Interface mutations in a minibinder designed against a Brochothrix diphosphokinase

The target is 2-amino-4-hydroxy-6-hydroxymethyldihydropteridine diphosphokinase from Brochothrix, modelled with this sequence: MMTVYLSLGSNMGERIDFLSAAIKRIGEIEGVKVVNCSSVYDTPPWGYIEQATFYNCVLAIQTELEAEVLLQKLLAIEKDLGRERLFKYGPRVIDIDILLYGDEIHDSETLSVPHPFMYERAFVLVPLREIAPEHVPLDSPGLNDTSGIVKVSEPLQ

The starting design is an 88-residue minibinder: QNEPSISLEEAIEKMSELLEKAKNGELDISEELKDIKEEIKGAAPEVEKLVKFFIMVVSQAIRRGMKPKEDEVETLDGIMKDLEELAQ

Predicted structure:
């Protein structure tokens, strides 16, 4: 049984609904149990590019699945939730990324765990700190500027 | 009056180079995306829309800090093919 932390994000359509649907689908995976969920935060998009803000949260799960098997299940959820064609070439409606998979290190073409840039991303660190402060060093670069990050919902589960 | 400062063919060439970098995990390309957005202003609406979607998808990979996921690569490849068709 491994404790795994997931980052969830949505910046298109009904963002709370997509996050809620993703969390529900994750909890329905055989061998996966959702054990904690952060609040939902409104976070800025990257850089100069004009687009909607993201809603982000972090999920703690327990699983018996191997990391690559879990990854494939999560990719299937992203694909299923994105099957509603809003645009021919639009961005995905939900992002699910594995941040940490117990103490394991995976560095393959398909899976990078620990997530290589998690400590540089406020949209990861702020919700992660809420539910797992032991995984968020106080000197993390991503905590240098958390302006524009605002709690918008209590935990969805 | 407002005309793009690069041709569609030039934009395609720049975007194709940036796509290859992104696929290889070379994600320090935000300034180049900004430049293309500004340089294509005034192009046909369908061209601006495709360029906008390209930038949005690549920007999400940059935000994540990891190369585009497989379905994102498929989307980006499709955008490039449609742009190339418009250039013909």
């Amino acid at each position: 049984m491994m404790t795994v932390y997931l980052s969830l994000g949505s910046n298109m359509g009904e963002r709370i609904d997509f996050l809620s649907a993703a969390i529900k689908r994750i909890g329905e995976i055989e061998g996966v149990k959702v054990v904690n969920c952060s609040s939902v935060y409104d976070t800025p998009p990257w850089g100069y590019i004009e687009q909607a803000t993201f809603y982000n949260c972090v999920l703690a799960i327990q699983t018996e699945l191997e990391a690559e098997v879990l990854l494939q299940k999560l990719l299937a959820i992203e694909k299923d939730l994105g099957r509603e064609r809003l645009f021919k070439y639009g961005p995905r409606v939900i992002d699910i990324d594995i941040l940490l998979y117990g103490d394991e290190i995976h560095d393959s073409e398909t899976l990078s765990v620990p997530h290589p840039f998690m400590y540089e991303r406020a949209f990861v660190l702020v919700p992660l700190r809420e539910i797992a402060p032991e995984h968020v060093p106080l000197d993390s670069p991503g905590l240098n500027d958390t302006s524009g990050i605002v709690k918008v919902s209590e935990p969805l589960q | 009056q407002n005309e793009p400062s690069i041709s569609l063919e030039e934009a395609i060439e720049k975007m194709s180079e940036l796509l290859e970098k992104a696929k290889n995990g070379e994600l320090d390309i935000s300034e180049e995306l900004k430049d293309i957005k500004e340089e294509i202003k005034g192009a046909a609406p369908e061209v601006e829309k495709l360029v906008k979607f390209f930038i949005m998808v690549v920007s999400q990979a940059i935000r994540r800090g990891m190369k585009p996921k497989e379905d994102e690569v498929e989307t980006l490849d499709g955008i490039m093919k449609d742009l190339e068709e418009l250039a013909q």

The site consists largely of target loops. One part combines the aromatic Trp46, Phe54 and Phe123 with the polar Thr43 and Asn56. Another is charged, with Glu78, Asp95 and Asp97 near Arg92, while Tyr89, Gly90 and Pro91 offer a surface for packing. The binder meets these mainly through helices 3 and 4 and the loop between them.

All structures and mutational effects described here come from computation, not from experiment. Each candidate is made from, and compared with, the best design so far, called the incumbent.

Candidate 1 carries R63V, and predicted affinity decreases. In the incumbent, Arg63 on helix 3 lies against target Pro45, Trp46, Phe54 and Phe123 and hydrogen bonds to Thr43, Asn56 and the backbone of Pro44. Valine has neither the reach nor the polar tip for this, which probably explains the loss, although the mutant cannot be placed reliably on the target.

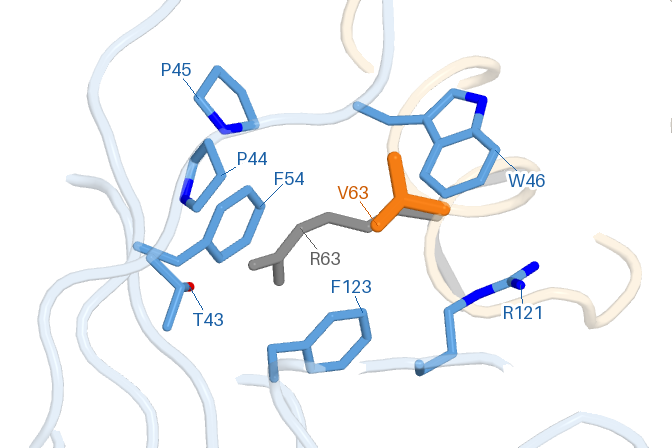
R63V is laid onto the earlier pose near target Thr43, Trp46, Phe54 and Phe123, with the old side chain gray, the new one orange and target residues blue. Throughout, dashed lines are the polar contacts of just the one model drawn; the text goes by what most predictions agree on, which may be fewer bonds.

Candidate 2 combines I62L and K69F and is predicted to be severely damaging. Binder Ile62 normally rests on target Trp46, and Lys69, in the binder's loop, forms salt bridges with target Glu78, Asp95 and Asp97. No dependable complex emerges. A phenyl ring seems a poor partner for these carboxylates, but its effect cannot be separated from that of the leucine.

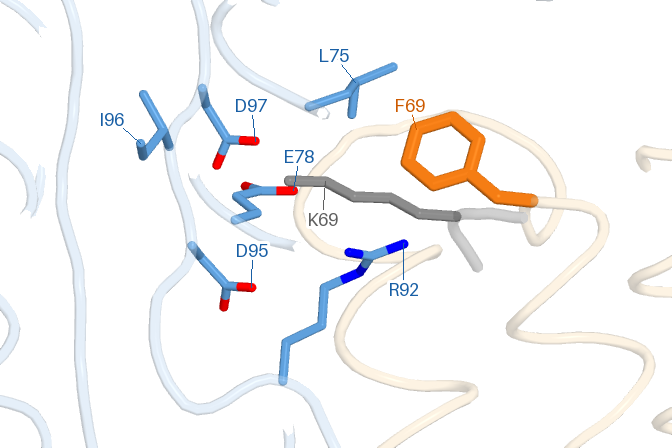
K69F is shown with target Glu78, Arg92, Asp95 and Asp97.

With M56F and R64E in candidate 3, predicted affinity decreases sharply. The incumbent's Met56 touches target Pro91, while its Arg64 pairs with target Asp95 and lies against Asp97. Glutamate would bring negative charge to both aspartates. Repulsion is thus plausible, though the binding mode is uncertain and the phenylalanine may contribute.

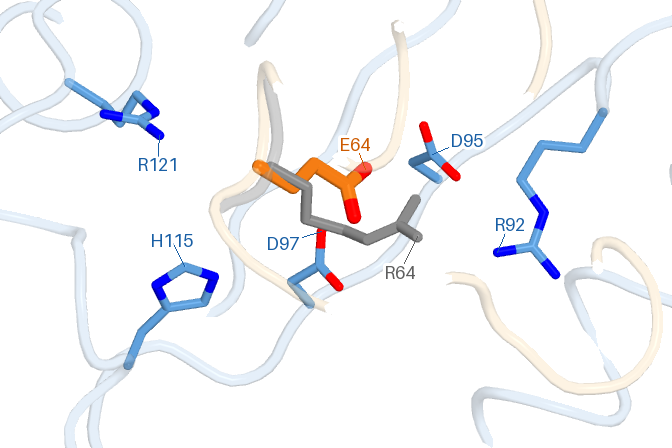
R64E is superposed on the earlier pose beside target Arg92, Asp95, Asp97 and His115.

Candidate 4, R63G, is predicted to be damaging. All of the arginine's side-chain contacts disappear, and the glycine makes only a main-chain hydrogen bond with target Trp46. New contacts elsewhere, including binder Leu27 against Trp46, apparently fail to make up for the vacated space.

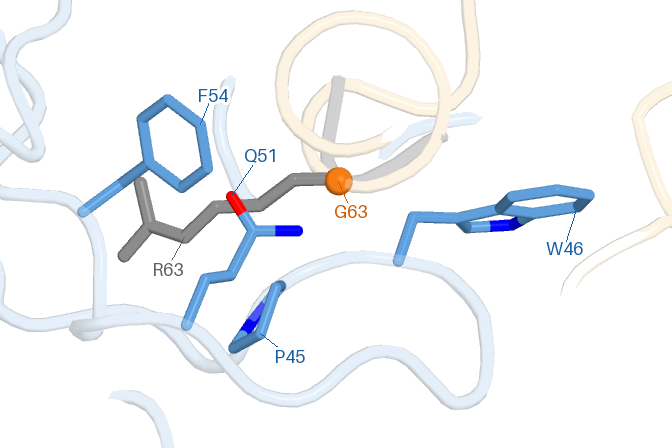
R63G appears with target Pro45, Trp46, Gln51 and Phe54, with the old binder laid onto the new pose.

Candidate 5 pairs K34Y with R63V, and predicted affinity decreases greatly. Lys34, on binder helix 2, contacts target Tyr48 in the incumbent. A tyrosine could in principle stack there, but there is no trustworthy model to show it, and it does not rescue the valine substitution.

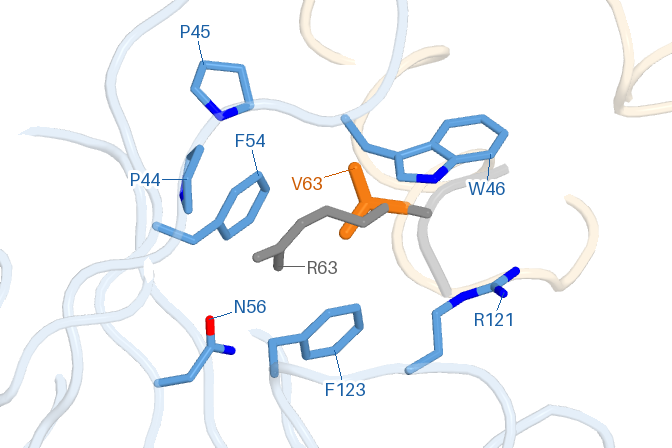
R63V is drawn among target Trp46, Phe54, Asn56 and Phe123.

R63K and K69A together, in candidate 6, are predicted to be highly damaging. Lysine keeps the charge at binder position 63 but lacks arginine's flat, multiply hydrogen-bonding head, and alanine at 69 cannot form salt bridges to the target's acids. Either loss could matter, and the complex is too uncertain to distinguish them.

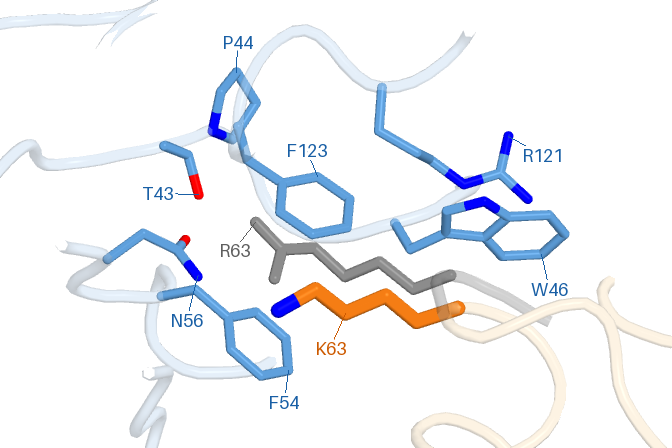
R63K is shown with target Thr43, Pro44, Trp46 and Asn56.

Candidate 7 introduces M56Y and I79W, and predicted affinity decreases. Binder Tyr56 retains the contact with target Pro91 and adds a hydrogen bond to the Arg92 backbone. On helix 4, however, Trp79 only grazes target Tyr89, against which the isoleucine sat, and binder Leu50 also loses that ring. Looser packing there may outweigh the new bond, though neither mutation is tested alone.

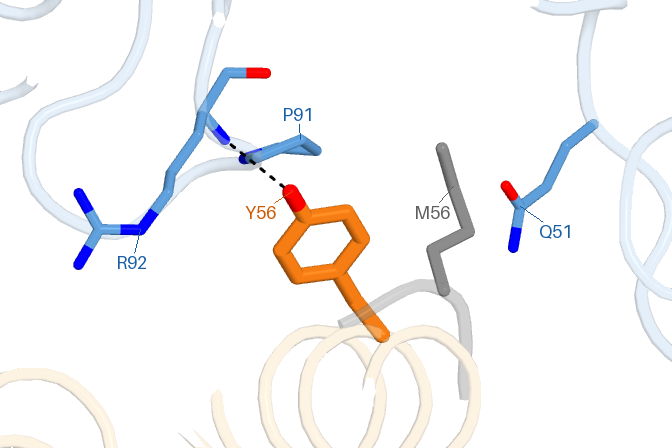
M56Y is seen beside target Gln51, Pro91 and Arg92.

Candidate 8 introduces Q60N and I79T, and predicted affinity increases. Binder Gln60 hydrogen bonds to target Asn11 and touches Phe54 and Pro91, whereas the shorter asparagine bonds to target Gln51. Binder Thr79 has little contact with target Tyr89. Elsewhere, binder Ser30 gains a hydrogen bond to target Trp46, and binder Arg64 a salt bridge to target Asp97. These rearranged polar contacts may underlie the gain, which belongs to the pair of mutations. Both are carried forward in the new incumbent.

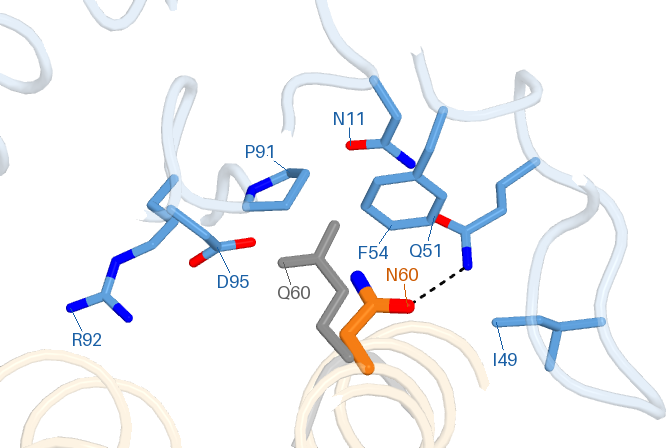
Q60N is shown with target Asn11, Gln51, Phe54 and Pro91.

In candidate 9, I62P is predicted to be damaging. Proline preserves both the contact with target Trp46 and the main-chain hydrogen bond to target Arg121. Its neighbours change, however: binder Asn60 switches from target Gln51 to Asp95, and binder Arg63 loses target Pro45. Lacking an amide hydrogen, proline may distort this end of helix 3.

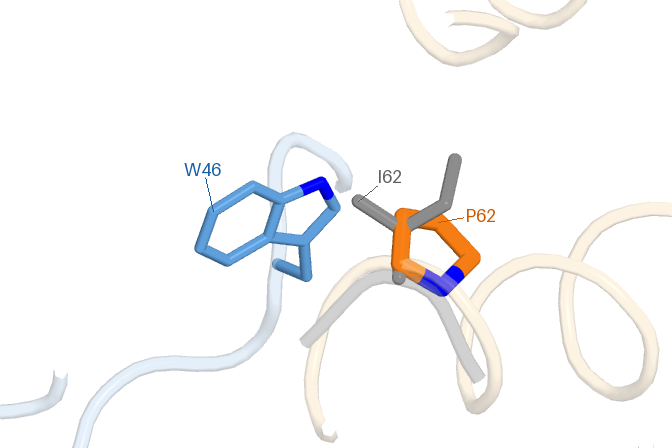
I62P is drawn next to target Trp46.

For candidate 10, with L50V and R64Y, predicted affinity decreases steeply. The incumbent's Leu50 leans on target Tyr89, and its Arg64 now bridges to both Asp95 and Asp97 of the target. The mutant has no well-defined placement. As with R64E, loss of the positive charge is a reasonable suspect, but again a second mutation is present.

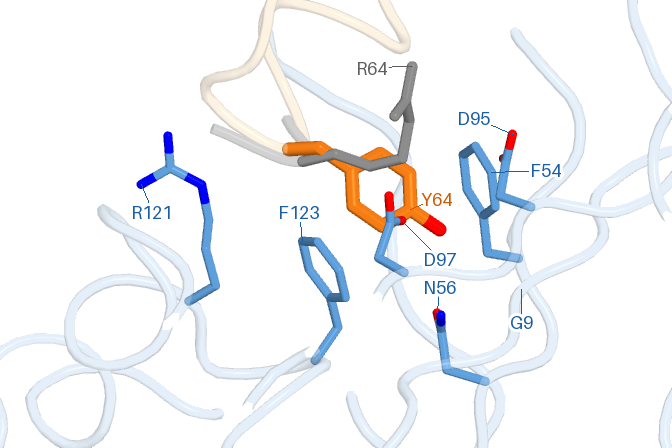
R64Y appears with target Phe54, Asn56, Asp95 and Asp97.

Candidate 11 carries S59M and G65F, a combination predicted to be very damaging. Binder Ser59 sits against target Trp46, and binder Gly65, just past helix 3, lightly brushes target Pro116, Phe117 and Arg121. Larger residues may crowd the site, or the loop may need glycine's flexibility; without a reliable structure, both ideas are conjecture.

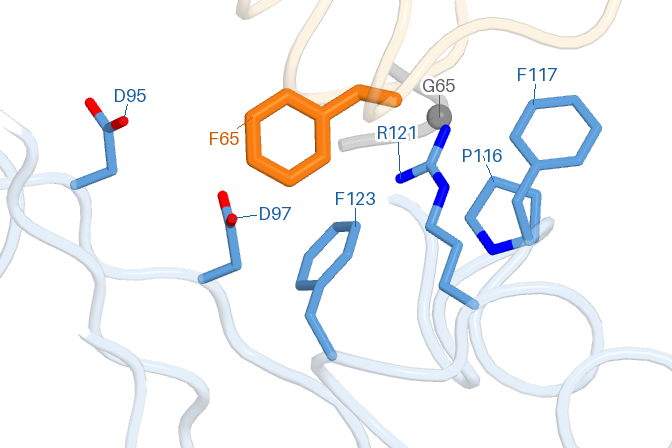
G65F is shown near target Pro116, Phe117 and Arg121.

In candidate 12, F53D is predicted to be advantageous. Phe53, on binder helix 3, contacts target Tyr89 and Gly90, and the aspartate keeps only Tyr89. Yet binder Val57 now reaches target Gly90 and Pro91, and binder Met56 reaches target Gln51. Since the aspartate forms no salt bridge with the target, the benefit may come from removing a bulky ring and letting the helix settle. This candidate becomes the incumbent.

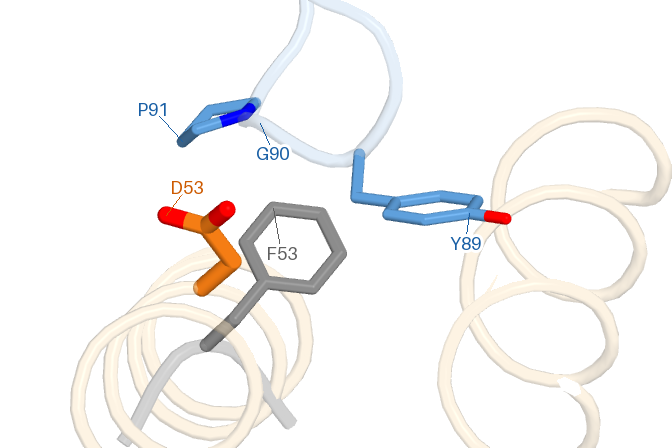
F53D is drawn with target Tyr89, Gly90 and Pro91.

Candidate 13 combines M56Y and R63K, and predicted affinity decreases markedly. Binder Tyr56 adds a hydrogen bond to target Asn11 and contact with Phe87, while binder Asn60 loses its bond to target Gln51. Binder Lys63 retains much of the arginine's environment but misses target Asn56 and Pro45. This suggests that charge alone is insufficient at position 63, although M56Y, also present in candidate 7, may share the cost.

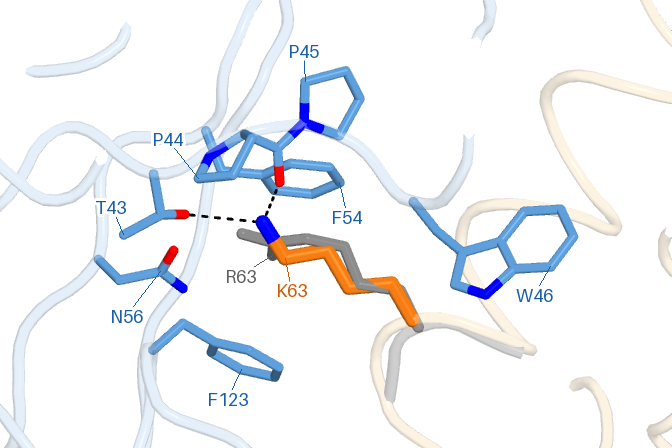
R63K is seen among target Thr43, Pro45, Trp46 and Asn56.

R63F with T75I, candidate 14, is predicted to be strongly damaging. Binder Phe63 fits against target Trp46, Phe54 and Phe123 but cannot hydrogen bond to Thr43, Asn56 or the Pro44 backbone. Binder Ile75 touches target Tyr89 as the threonine does. The missing hydrogen bonds are therefore the likelier cause, though the pair does not isolate them.

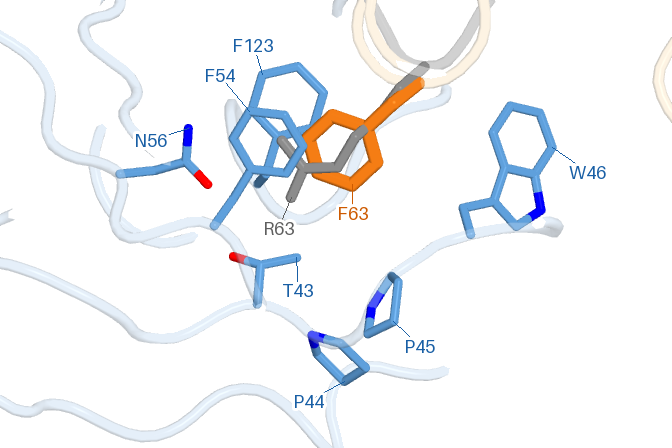
R63F is shown with target Thr43, Trp46, Phe54, Asn56 and Phe123.

With G78K in candidate 15, predicted affinity decreases. On binder helix 4, the Gly78 backbone hydrogen bonds to target Tyr89, and lysine replaces that bond with simple packing. Tyr89 also loses its hydrogen bond with binder Asp82 and its contacts with binder Leu50 and Asp53. Glycine appears to leave the room that this ring needs.

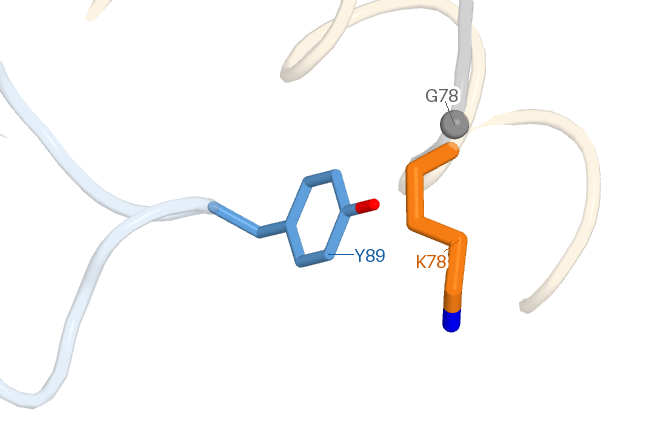
G78K is drawn beside target Tyr89.

Candidate 16, K34E, is predicted to be tolerated, with essentially no change. Either side chain lies against target Tyr48, suggesting that this contact depends little on charge. Binder Lys37 and Lys52 gain contacts with target Ile49 without evident benefit, and the incumbent is retained.

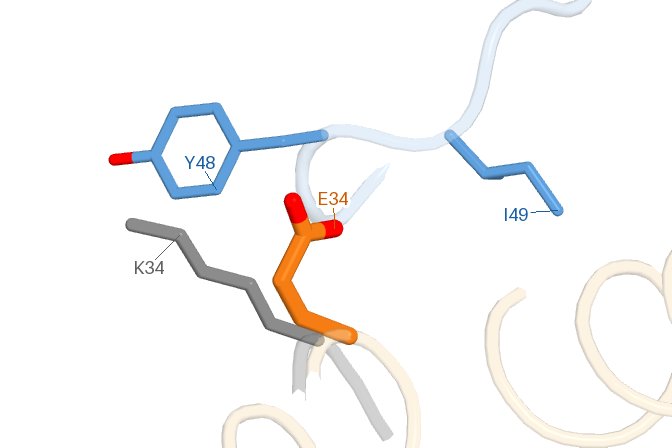
K34E appears with target Tyr48 and Ile49.

Candidate 17 carries L50E and E72R, and predicted affinity decreases substantially. Binder Glu50 gives up the leucine's contact with target Tyr89 and scarcely reaches Phe87. At binder position 72, a salt bridge to target Arg92 is exchanged for one to Asp97. The binder shifts on the target, and its Lys69 separates from target Glu78. Lost packing and altered charge pairing could both contribute.

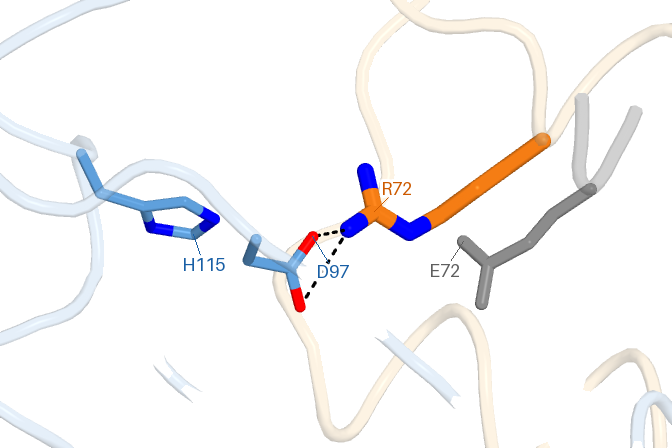
E72R is shown with target Asp97 and His115, with the old binder laid onto the new pose.

The best design overall is candidate 12, which carries F53D, Q60N and I79T. Its interface is modelled with confidence, and its predicted affinity is far above that of the starting design. Its sequence is: QNEPSISLEEAIEKMSELLEKAKNGELDISEELKDIKEEIKGAAPEVEKLVKDFIMVVSNAIRRGMKPKEDEVETLDGTMKDLEELAQ

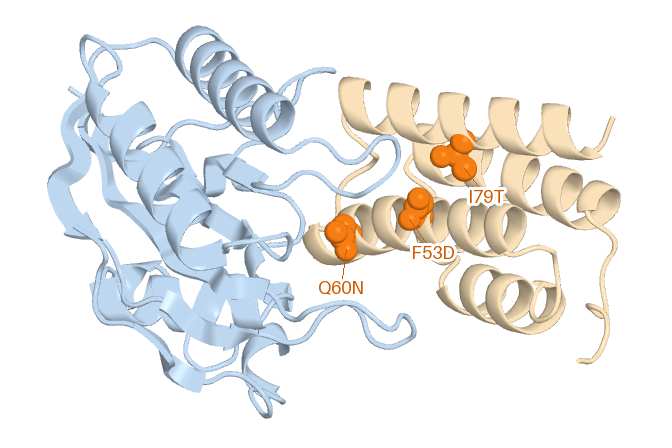
The whole final complex shows the target in pale blue and the binder in pale orange, with side chains that differ from the start as orange spheres.

For this target, the predictions favor arginine at binder position 63, where it both packs among target Trp46, Phe54 and Phe123 and hydrogen bonds to Thr43, Asn56 and the Pro44 backbone. Every candidate that replaces it fares worse. They also favor keeping binder Arg64 and Lys69 against the target's acidic patch and binder Glu72 opposite target Arg92, though this evidence comes only from paired mutations.

Around target Tyr89, the preferred binder has a hydrophobic Leu50, a small Gly78, a hydrogen-bonding Asp82, and aspartate in place of phenylalanine at 53. Asn60 and Thr79 are favored as a pair, and position 34 accepts either lysine or glutamate. The predictions argue against proline at binder position 62, a long side chain such as lysine at 78 and, less certainly, added bulk at 56, 59, 65 or 79.